# Design review of an antibody Fv against a DUF1499 protein

The target was a DUF1499 domain-containing protein from a Planctomycetota bacterium.

Target sequence: MGCSTSDSEEHPGLKPVRVPIRRESVFEEAKNLASELPGWRVVRADEREFVIVCERAGGMLAPASTVTIRVEGPEGLPSATVHCSSESRGGLFARDRQNVLEFMTPFRRRVC

Starting Fv, numbered sequentially along each chain: VH: EVQLVESGGGLVQPGGSLRLSCAASGFTFSSYPMTWVRQAPGKGLEWVSVIKILGNTHYADSVKGRFTISRHNSKNTLFLQMNSLRAEDTAVYYCARDSVTSSIAVWGQGTTVTVSS VL: DIQMTQSPSSLSASVGDRVTITCRASQSIYTFLNWYQQKPGKAPKLLIFAASSLQTGAPSRFSGSGSGTDFTLTISSLQPEDFATYYCQQEFNFKLLTFGQGTKLEIK

A model of the two together, with the target as the first chain:
Amino acid sequence: MGCSTSDSEEHPGLKPVRVPIRRESVFEEAKNLASELPGWRVVRADEREFVIVCERAGGMLAPASTVTIRVEGPEGLPSATVHCSSESRGGLFARDRQNVLEFMTPFRRRVC
Amino acid sequence: EVQLVESGGGLVQPGGSLRLSCAASGFTFSSYPMTWVRQAPGKGLEWVSVIKILGNTHYADSVKGRFTISRHNSKNTLFLQMNSLRAEDTAVYYCARDSVTSSIAVWGQGTTVTVSS
Amino acid sequence: DIQMTQSPSSLSASVGDRVTITCRASQSIYTFLNWYQQKPGKAPKLLIFAASSLQTGAPSRFSGSGSGTDFTLTISSLQPEDFATYYCQQEFNFKLLTFGQGTKLEIK
């Protein structure tokens, strides 16, 4: 059970973000946003692989979750794709779709 | 207090050029997308252009190729360069700040552009 | 292009009336729909974003509903300060935003 961005998703907030911007700049902005989101904690930011791993704390009814943000793109070119995925660690009311939307919606408004 | 103040409007002949400016204060300018919206006399709102925080830009078809949006983040200033002006470009031009979590929530008071022979 | 059509173009109402304004999109825009209020000589003011979320500081008598192609702005009990022009605006296509043509609300 989880949620990942995909081109096959009908909801536009669950599609990958594609921008004509170098992956390094896009990665830095993704890291900035992830650090600002309430209830999110960045546990790893890998500048070599362009991956950000976050923890979203669980609550009484919502499980804790791991949210992974990946920035892909050819080296040296102004072209980047941003994916977001969320996996929950049990609980009755997994919110992986909401987690992906909580990152991707404001990110899209910032950069697209 | 968040403020946006437009300037650079005026009377210009068809085919002429104007450069609009928008001075921003009270917020971290570089962290927000910025937008121009115009309103012709007695008419509705028309979105014109947006510049995103990493420099990506978009334009309405009616102005594409004639107008250029730009920003100077260190001077907290948004610009709209308007070339090849036409009578239908006559409007009040609003500078606006997009929200990172909602839509266009902060607007300037506008600057008037009149394109007339 | 996504075209936004408001209905009616104008209406007259009395203080205390319940007022409903509609907005129709030419294709599904999901919930990417905003409502603005504009008084003469003033800049527009955001009232509703994401179809139904009330903007901070907007009066609670304003509400929005709808998804897909059909959207509604409702004023539950009209006040004197609500006489203005109202615009819907889509941002589903973030590369080409569009406003509806406006609905002018006048005192009866």

All structures and binding outcomes described here were computed rather than measured.

Trial 1. Taken on its own, heavy-chain D98R was predicted to disfavor binding strongly compared with the starting Fv, which served as the first template (the best design so far). Heavy-chain D98, in CDR-H3, had formed a salt bridge with target R109. With arginine in its place, the Fv could not be placed reliably on the target. The mutation exchanged a negative charge for a longer, positive side chain beside a target arginine, so repulsion and crowding were both plausible causes. The template stayed as it was.

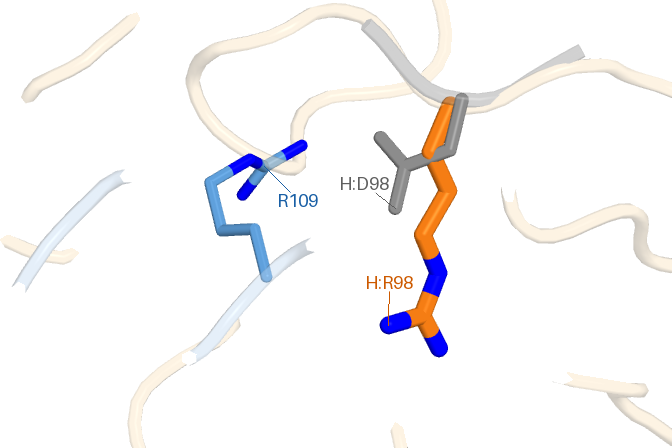
Heavy-chain D98R is overlaid on the template's pose near target R109, with the old side chain in gray, the new one in orange and the target in blue. Throughout, dashed lines are the polar contacts of just the one model drawn; the text goes by what most predictions agree on, which may be fewer bonds.

Trial 2. When heavy-chain K52Y was made, predicted binding fell sharply. This CDR-H2 lysine had hydrogen-bonded to the backbone of target R109 while lying against target R110, V111 and C112, the last residues of the target sequence. The tyrosine variant gave no dependable model of the complex. A rigid ring probably could not follow that stretch as a slender, flexible lysine could, or offer a hydrogen bond from the same place. Lysine was retained.

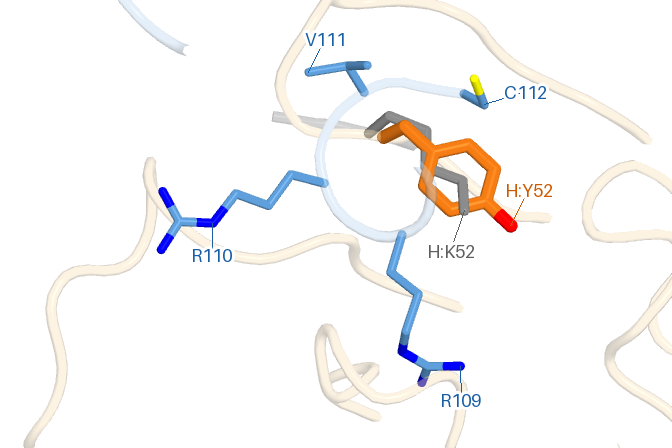
Heavy-chain K52Y is superimposed on the template's pose beside target R109, R110, V111 and C112.

Trial 3. In terms of predicted binding, heavy-chain I104E made the Fv inferior to the template. The isoleucine, in CDR-H3, had only grazed target R109, and the variant's position on the target was uncertain. So marginal a contact did not explain the result. An acid near an arginine might have looked attractive, but replacing a hydrophobic side chain with a charged one may have disturbed the loop's own packing. The mutation was dropped.

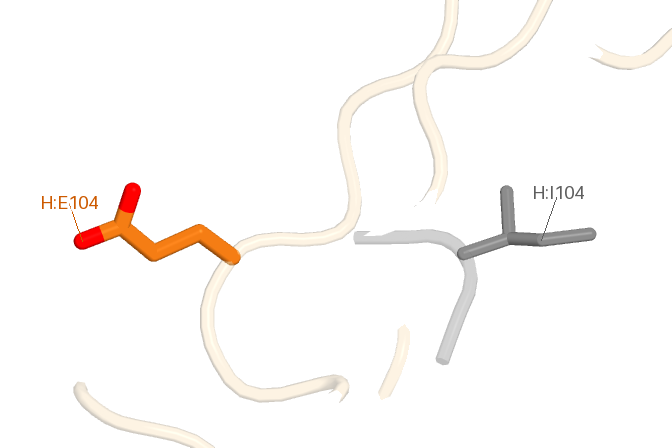
Heavy-chain I104E is overlaid on the template's pose, with no target residue near enough to be drawn.

Trial 4. By itself, heavy-chain I53R appeared highly unfavorable to binding in the prediction. In CDR-H2, the isoleucine had rested against target E29 and R110, and its backbone had hydrogen-bonded to that of R110. Although arginine could in principle have paired with the glutamate, no trustworthy arrangement emerged. Its charge would also have come close to target R110, and this, together with the loss of compact hydrophobic packing, may have outweighed any attraction. The template kept its isoleucine.

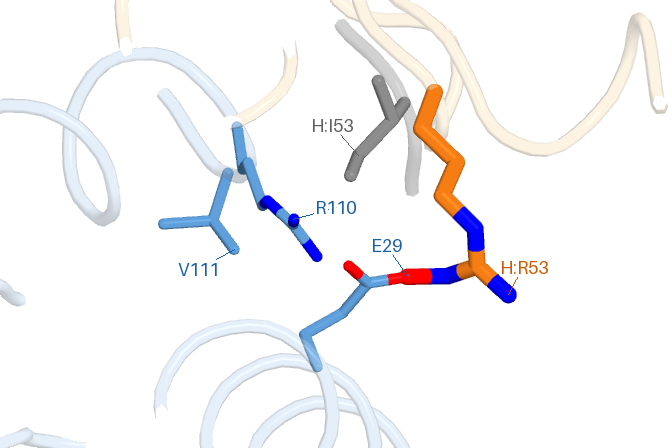
Heavy-chain I53R is shown with target E29, R110 and V111.

Trial 5. With heavy-chain P33D in the Fv, computed binding went down steeply. The CDR-H1 proline had packed against target R110, whereas the aspartate variant had no well-defined binding mode. Offering that arginine an opposite charge was apparently no substitute for the proline ring, which may have supplied both a nonpolar surface and a restraint on the backbone. Proline stayed in the template.

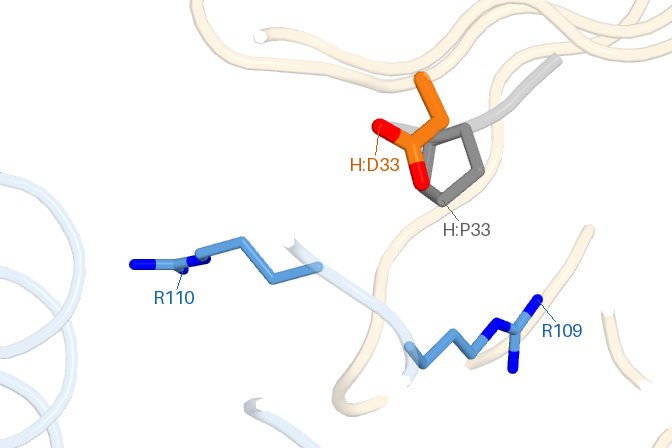
Heavy-chain P33D is shown beside target R109 and R110.

Trial 6. Light-chain E91Q left the Fv a poorer predicted binder than the template. The glutamate, in CDR-L3, had made a salt bridge with target R109, the same arginine engaged by heavy-chain D98. The glutamine variant could not be modelled on the target with confidence. Because glutamine preserves roughly the size and shape of glutamate and can still form hydrogen bonds, the loss pointed to the negative charge as the useful feature. The mutation was not kept.

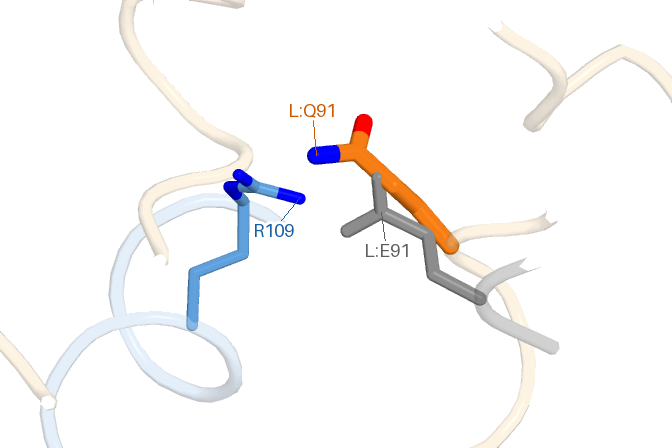
Light-chain E91Q is laid over the template's pose next to target R109.

Trial 7. Taken alone, light-chain F32Y was predicted to favor binding. The CDR-L1 phenylalanine had sat against target P12, while the tyrosine lay against target H11 and T105. Adding a hydroxyl to the ring plausibly suited these more polar neighbors. The rest of the interface shifted too: the backbone of heavy-chain S31 gained a hydrogen bond to target R110, heavy-chain N56 gained one to the backbone of target C112, and heavy-chain V100 met target E36. Packing was lost between heavy-chain K52 and target V111, heavy-chain L54 and target V26, and light-chain F94 and target C112. Some of the benefit may therefore have come from a resettling of the whole Fv. This variant became the template.

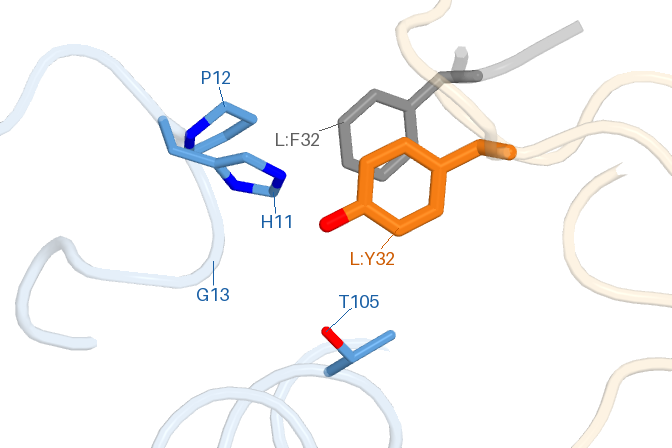
Light-chain F32Y is shown among target H11, P12, G13 and T105.

Trial 8. Making heavy-chain P33A lowered predicted binding by a large margin. Where proline had supported target R110, alanine made no consistent contact with the target. Nearby, heavy-chain S31 and I53 lost their backbone hydrogen bonds to target R110, and heavy-chain I53 came away from target V111, although light-chain Y32 picked up contact with target P12. Since even a small, uncharged replacement had these effects, the proline seemed to help organize the site around target R110. Alanine was not carried forward.

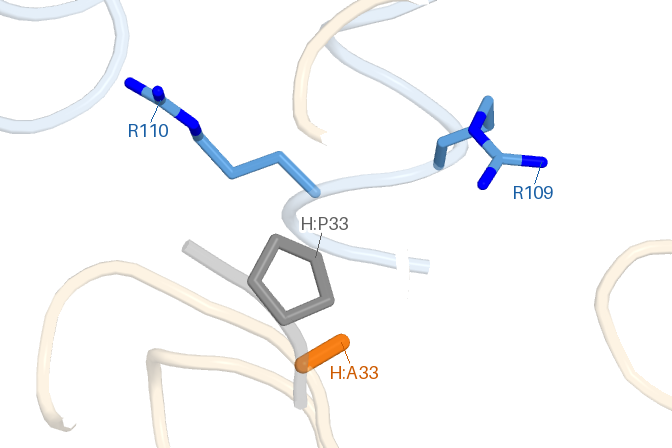
Heavy-chain P33A is shown with target R109 and R110.

Trial 9. As a predicted binder, the heavy-chain P33R variant was far inferior to the template. It gave up the proline that had lain against target R110, and the resulting complex was too uncertain to interpret. Bulk and like-charge repulsion may have contributed, but acidic, small and basic replacements had now all fared badly here. The simplest shared explanation was loss of the proline's shape and rigidity. The template was unchanged.

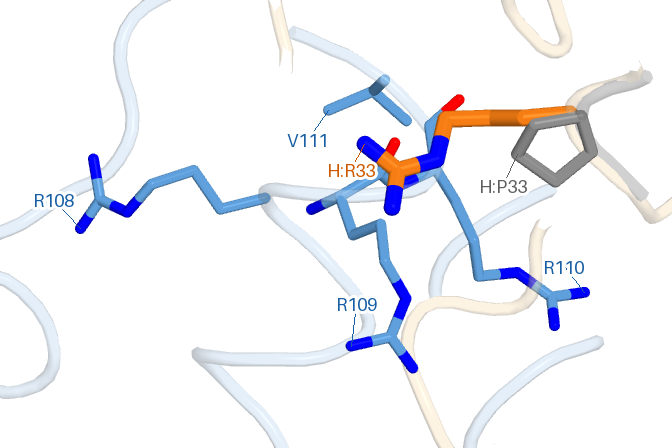
Heavy-chain P33R is superimposed on the template's pose with target R108, R109, R110 and V111.

Trial 10. On its own, light-chain E91M was computed to work heavily against binding. Methionine could not reproduce the glutamate's salt bridge to target R109, and no reliable placement of the Fv was found. Together with the glutamine result, this suggested that the position needed a negative charge, since neither a polar nor a hydrophobic neutral side chain had served. Glutamate was retained.

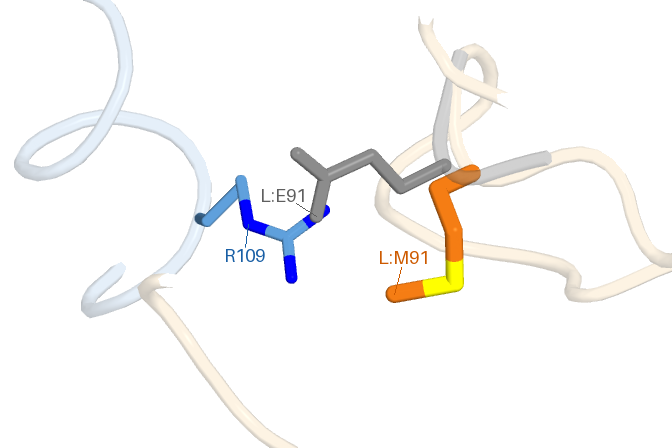
Light-chain E91M is shown next to target R109.

Trial 11. When light-chain F92N was introduced, predicted binding went up. In the template this CDR-L3 phenylalanine only brushed target P12, and asparagine did the same. Elsewhere, backbone hydrogen bonds from heavy-chain S31 to target R110 and from heavy-chain S102 to target R109 disappeared, so the contacts did not account for the gain. One possibility was that a small polar residue suited the edge of the interface better than a large hydrophobic ring with little to pack against. The mutation joined light-chain F32Y in the template.

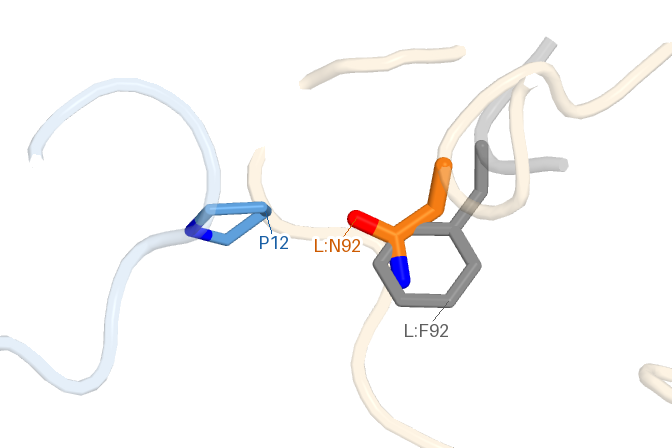
Light-chain F92N is shown near target P12.

Trial 12. For modelled binding, light-chain Y32Q put the Fv far below the template. By this stage the tyrosine both packed against target H11 and T105 and hydrogen-bonded to T105. With glutamine, the model settled on no convincing complex. Glutamine can also form hydrogen bonds, so polarity alone seemed insufficient. The flat ring probably provided the packing surface and held the hydroxyl in position. Tyrosine was kept.

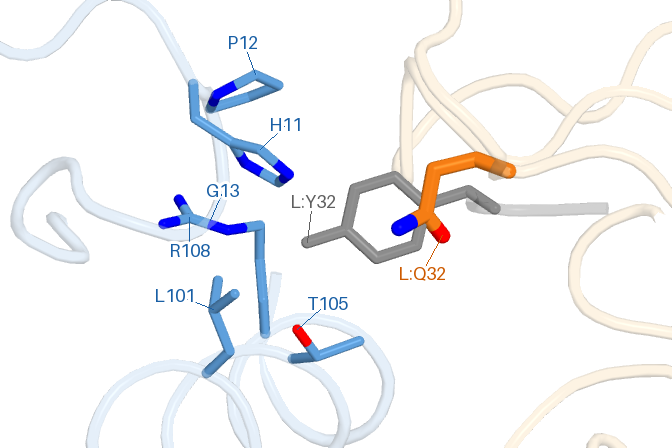
Light-chain Y32Q is shown with target H11, P12, G13, L101, T105 and R108.

Trial 13. In isolation, heavy-chain S103I was predicted to disfavor binding. The CDR-H3 serine had made only glancing contact with target R109, and isoleucine packed against it more fully. The added contact thus did not explain the outcome. A branched, hydrophobic side chain may have crowded the arginine or made its polar surroundings less suitable. The template retained serine.

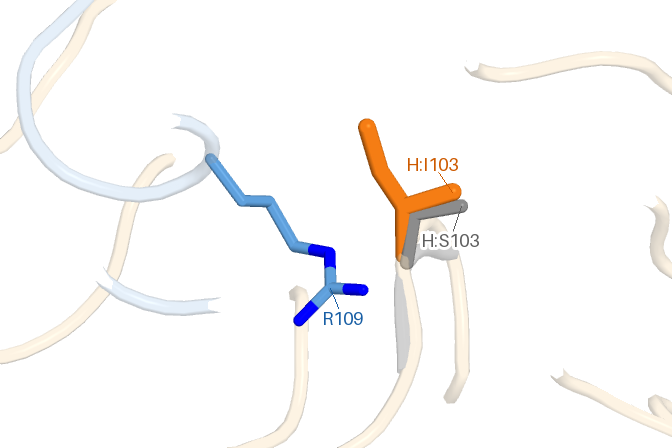
Heavy-chain S103I is shown beside target R109.

Trial 14. Making light-chain Y32F, which restored the starting residue, brought computed binding down. Phenylalanine kept the contact with target H11 and also met target P12, but lost both the packing and the hydrogen bond with target T105. The backbone of heavy-chain S102 regained its hydrogen bond to target R109, without making up the difference. As the two side chains differ only by a hydroxyl, this trial supported a role for that group, probably in engaging target T105. Tyrosine again stayed.

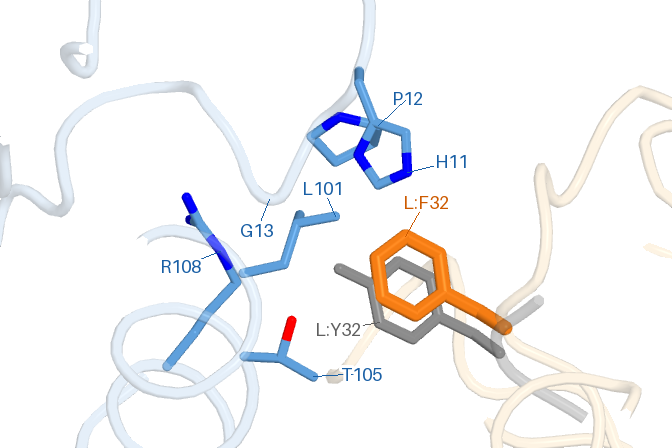
Light-chain Y32F is shown among target H11, P12, G13, L101, T105 and R108.

Trial 15. In terms of predicted binding, heavy-chain L54F made the Fv far superior to the template. The CDR-H2 leucine had touched target I21 and V111. Phenylalanine kept those contacts and extended to target V19, S25, V26 and E29. The larger, flat side chain presumably filled this mostly hydrophobic patch more completely, spanning a strand, a loop and helical parts of the target. The mutation was adopted.

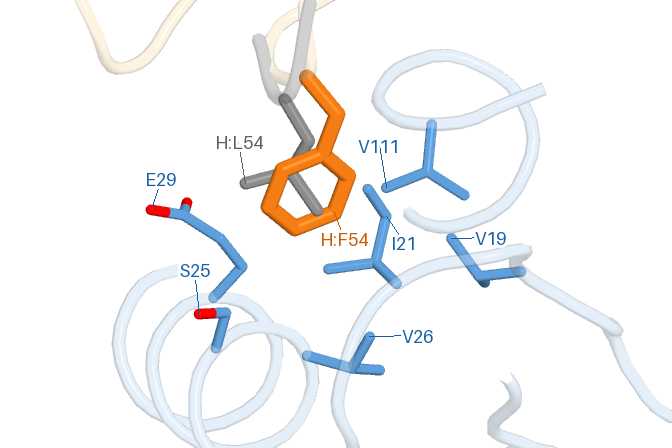
Heavy-chain L54F is shown with target V19, I21, S25, V26, E29 and V111.

The best design overall combined light-chain F32Y and F92N with heavy-chain L54F. It was predicted to bind far better than the starting Fv, and its interface was modelled with confidence.

Final sequence: VH: EVQLVESGGGLVQPGGSLRLSCAASGFTFSSYPMTWVRQAPGKGLEWVSVIKIFGNTHYADSVKGRFTISRHNSKNTLFLQMNSLRAEDTAVYYCARDSVTSSIAVWGQGTTVTVSS VL: DIQMTQSPSSLSASVGDRVTITCRASQSIYTYLNWYQQKPGKAPKLLIFAASSLQTGAPSRFSGSGSGTDFTLTISSLQPEDFATYYCQQENNFKLLTFGQGTKLEIK

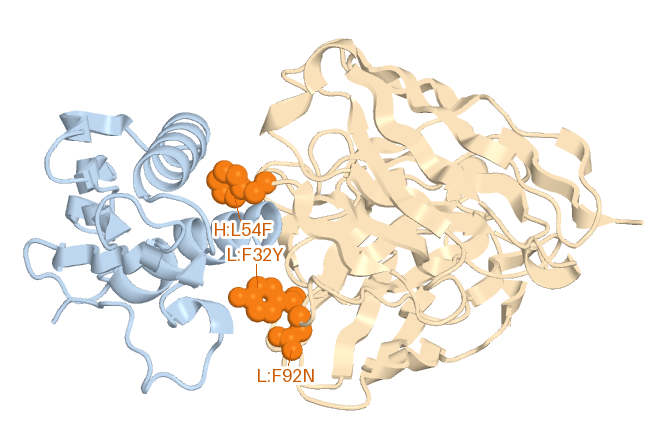
The whole final complex is shown with the target in pale blue, the Fv in pale orange and the side chains that differ from the start as orange spheres.

The predictions favored a binder built around the target's C-terminal stretch, R108 to C112. Target R109 called for acidic partners: light-chain E91, which kept its salt bridge, and heavy-chain D98, which began with a salt bridge and ended with a packing contact. The backbones of heavy-chain V100 and T101 also hydrogen-bonded to that arginine in the final model. Around target R110, shape appeared to matter more than charge pairing, with proline preferred at heavy-chain position 33, a flexible lysine at 52 and a hydrophobic isoleucine at 53. Heavy-chain N56 and H58 hydrogen-bonded to the target's terminal backbone and light-chain F94 lay against target R108 and C112, though these positions were never varied.

On the flanks of this core, the predictions favored phenylalanine at heavy-chain position 54 for the hydrophobic patch of target V19, I21, V26 and V111, and tyrosine at light-chain position 32 for target H11 and T105. At the peripheral light-chain position 92, they preferred a small polar asparagine to phenylalanine. They disfavored neutralizing or reversing the acids beside target R109, replacing the residues around target R110, and removing either the ring or the hydroxyl of light-chain Y32. They also argued against an extra acid at heavy-chain position 104 or hydrophobic bulk at heavy-chain position 103.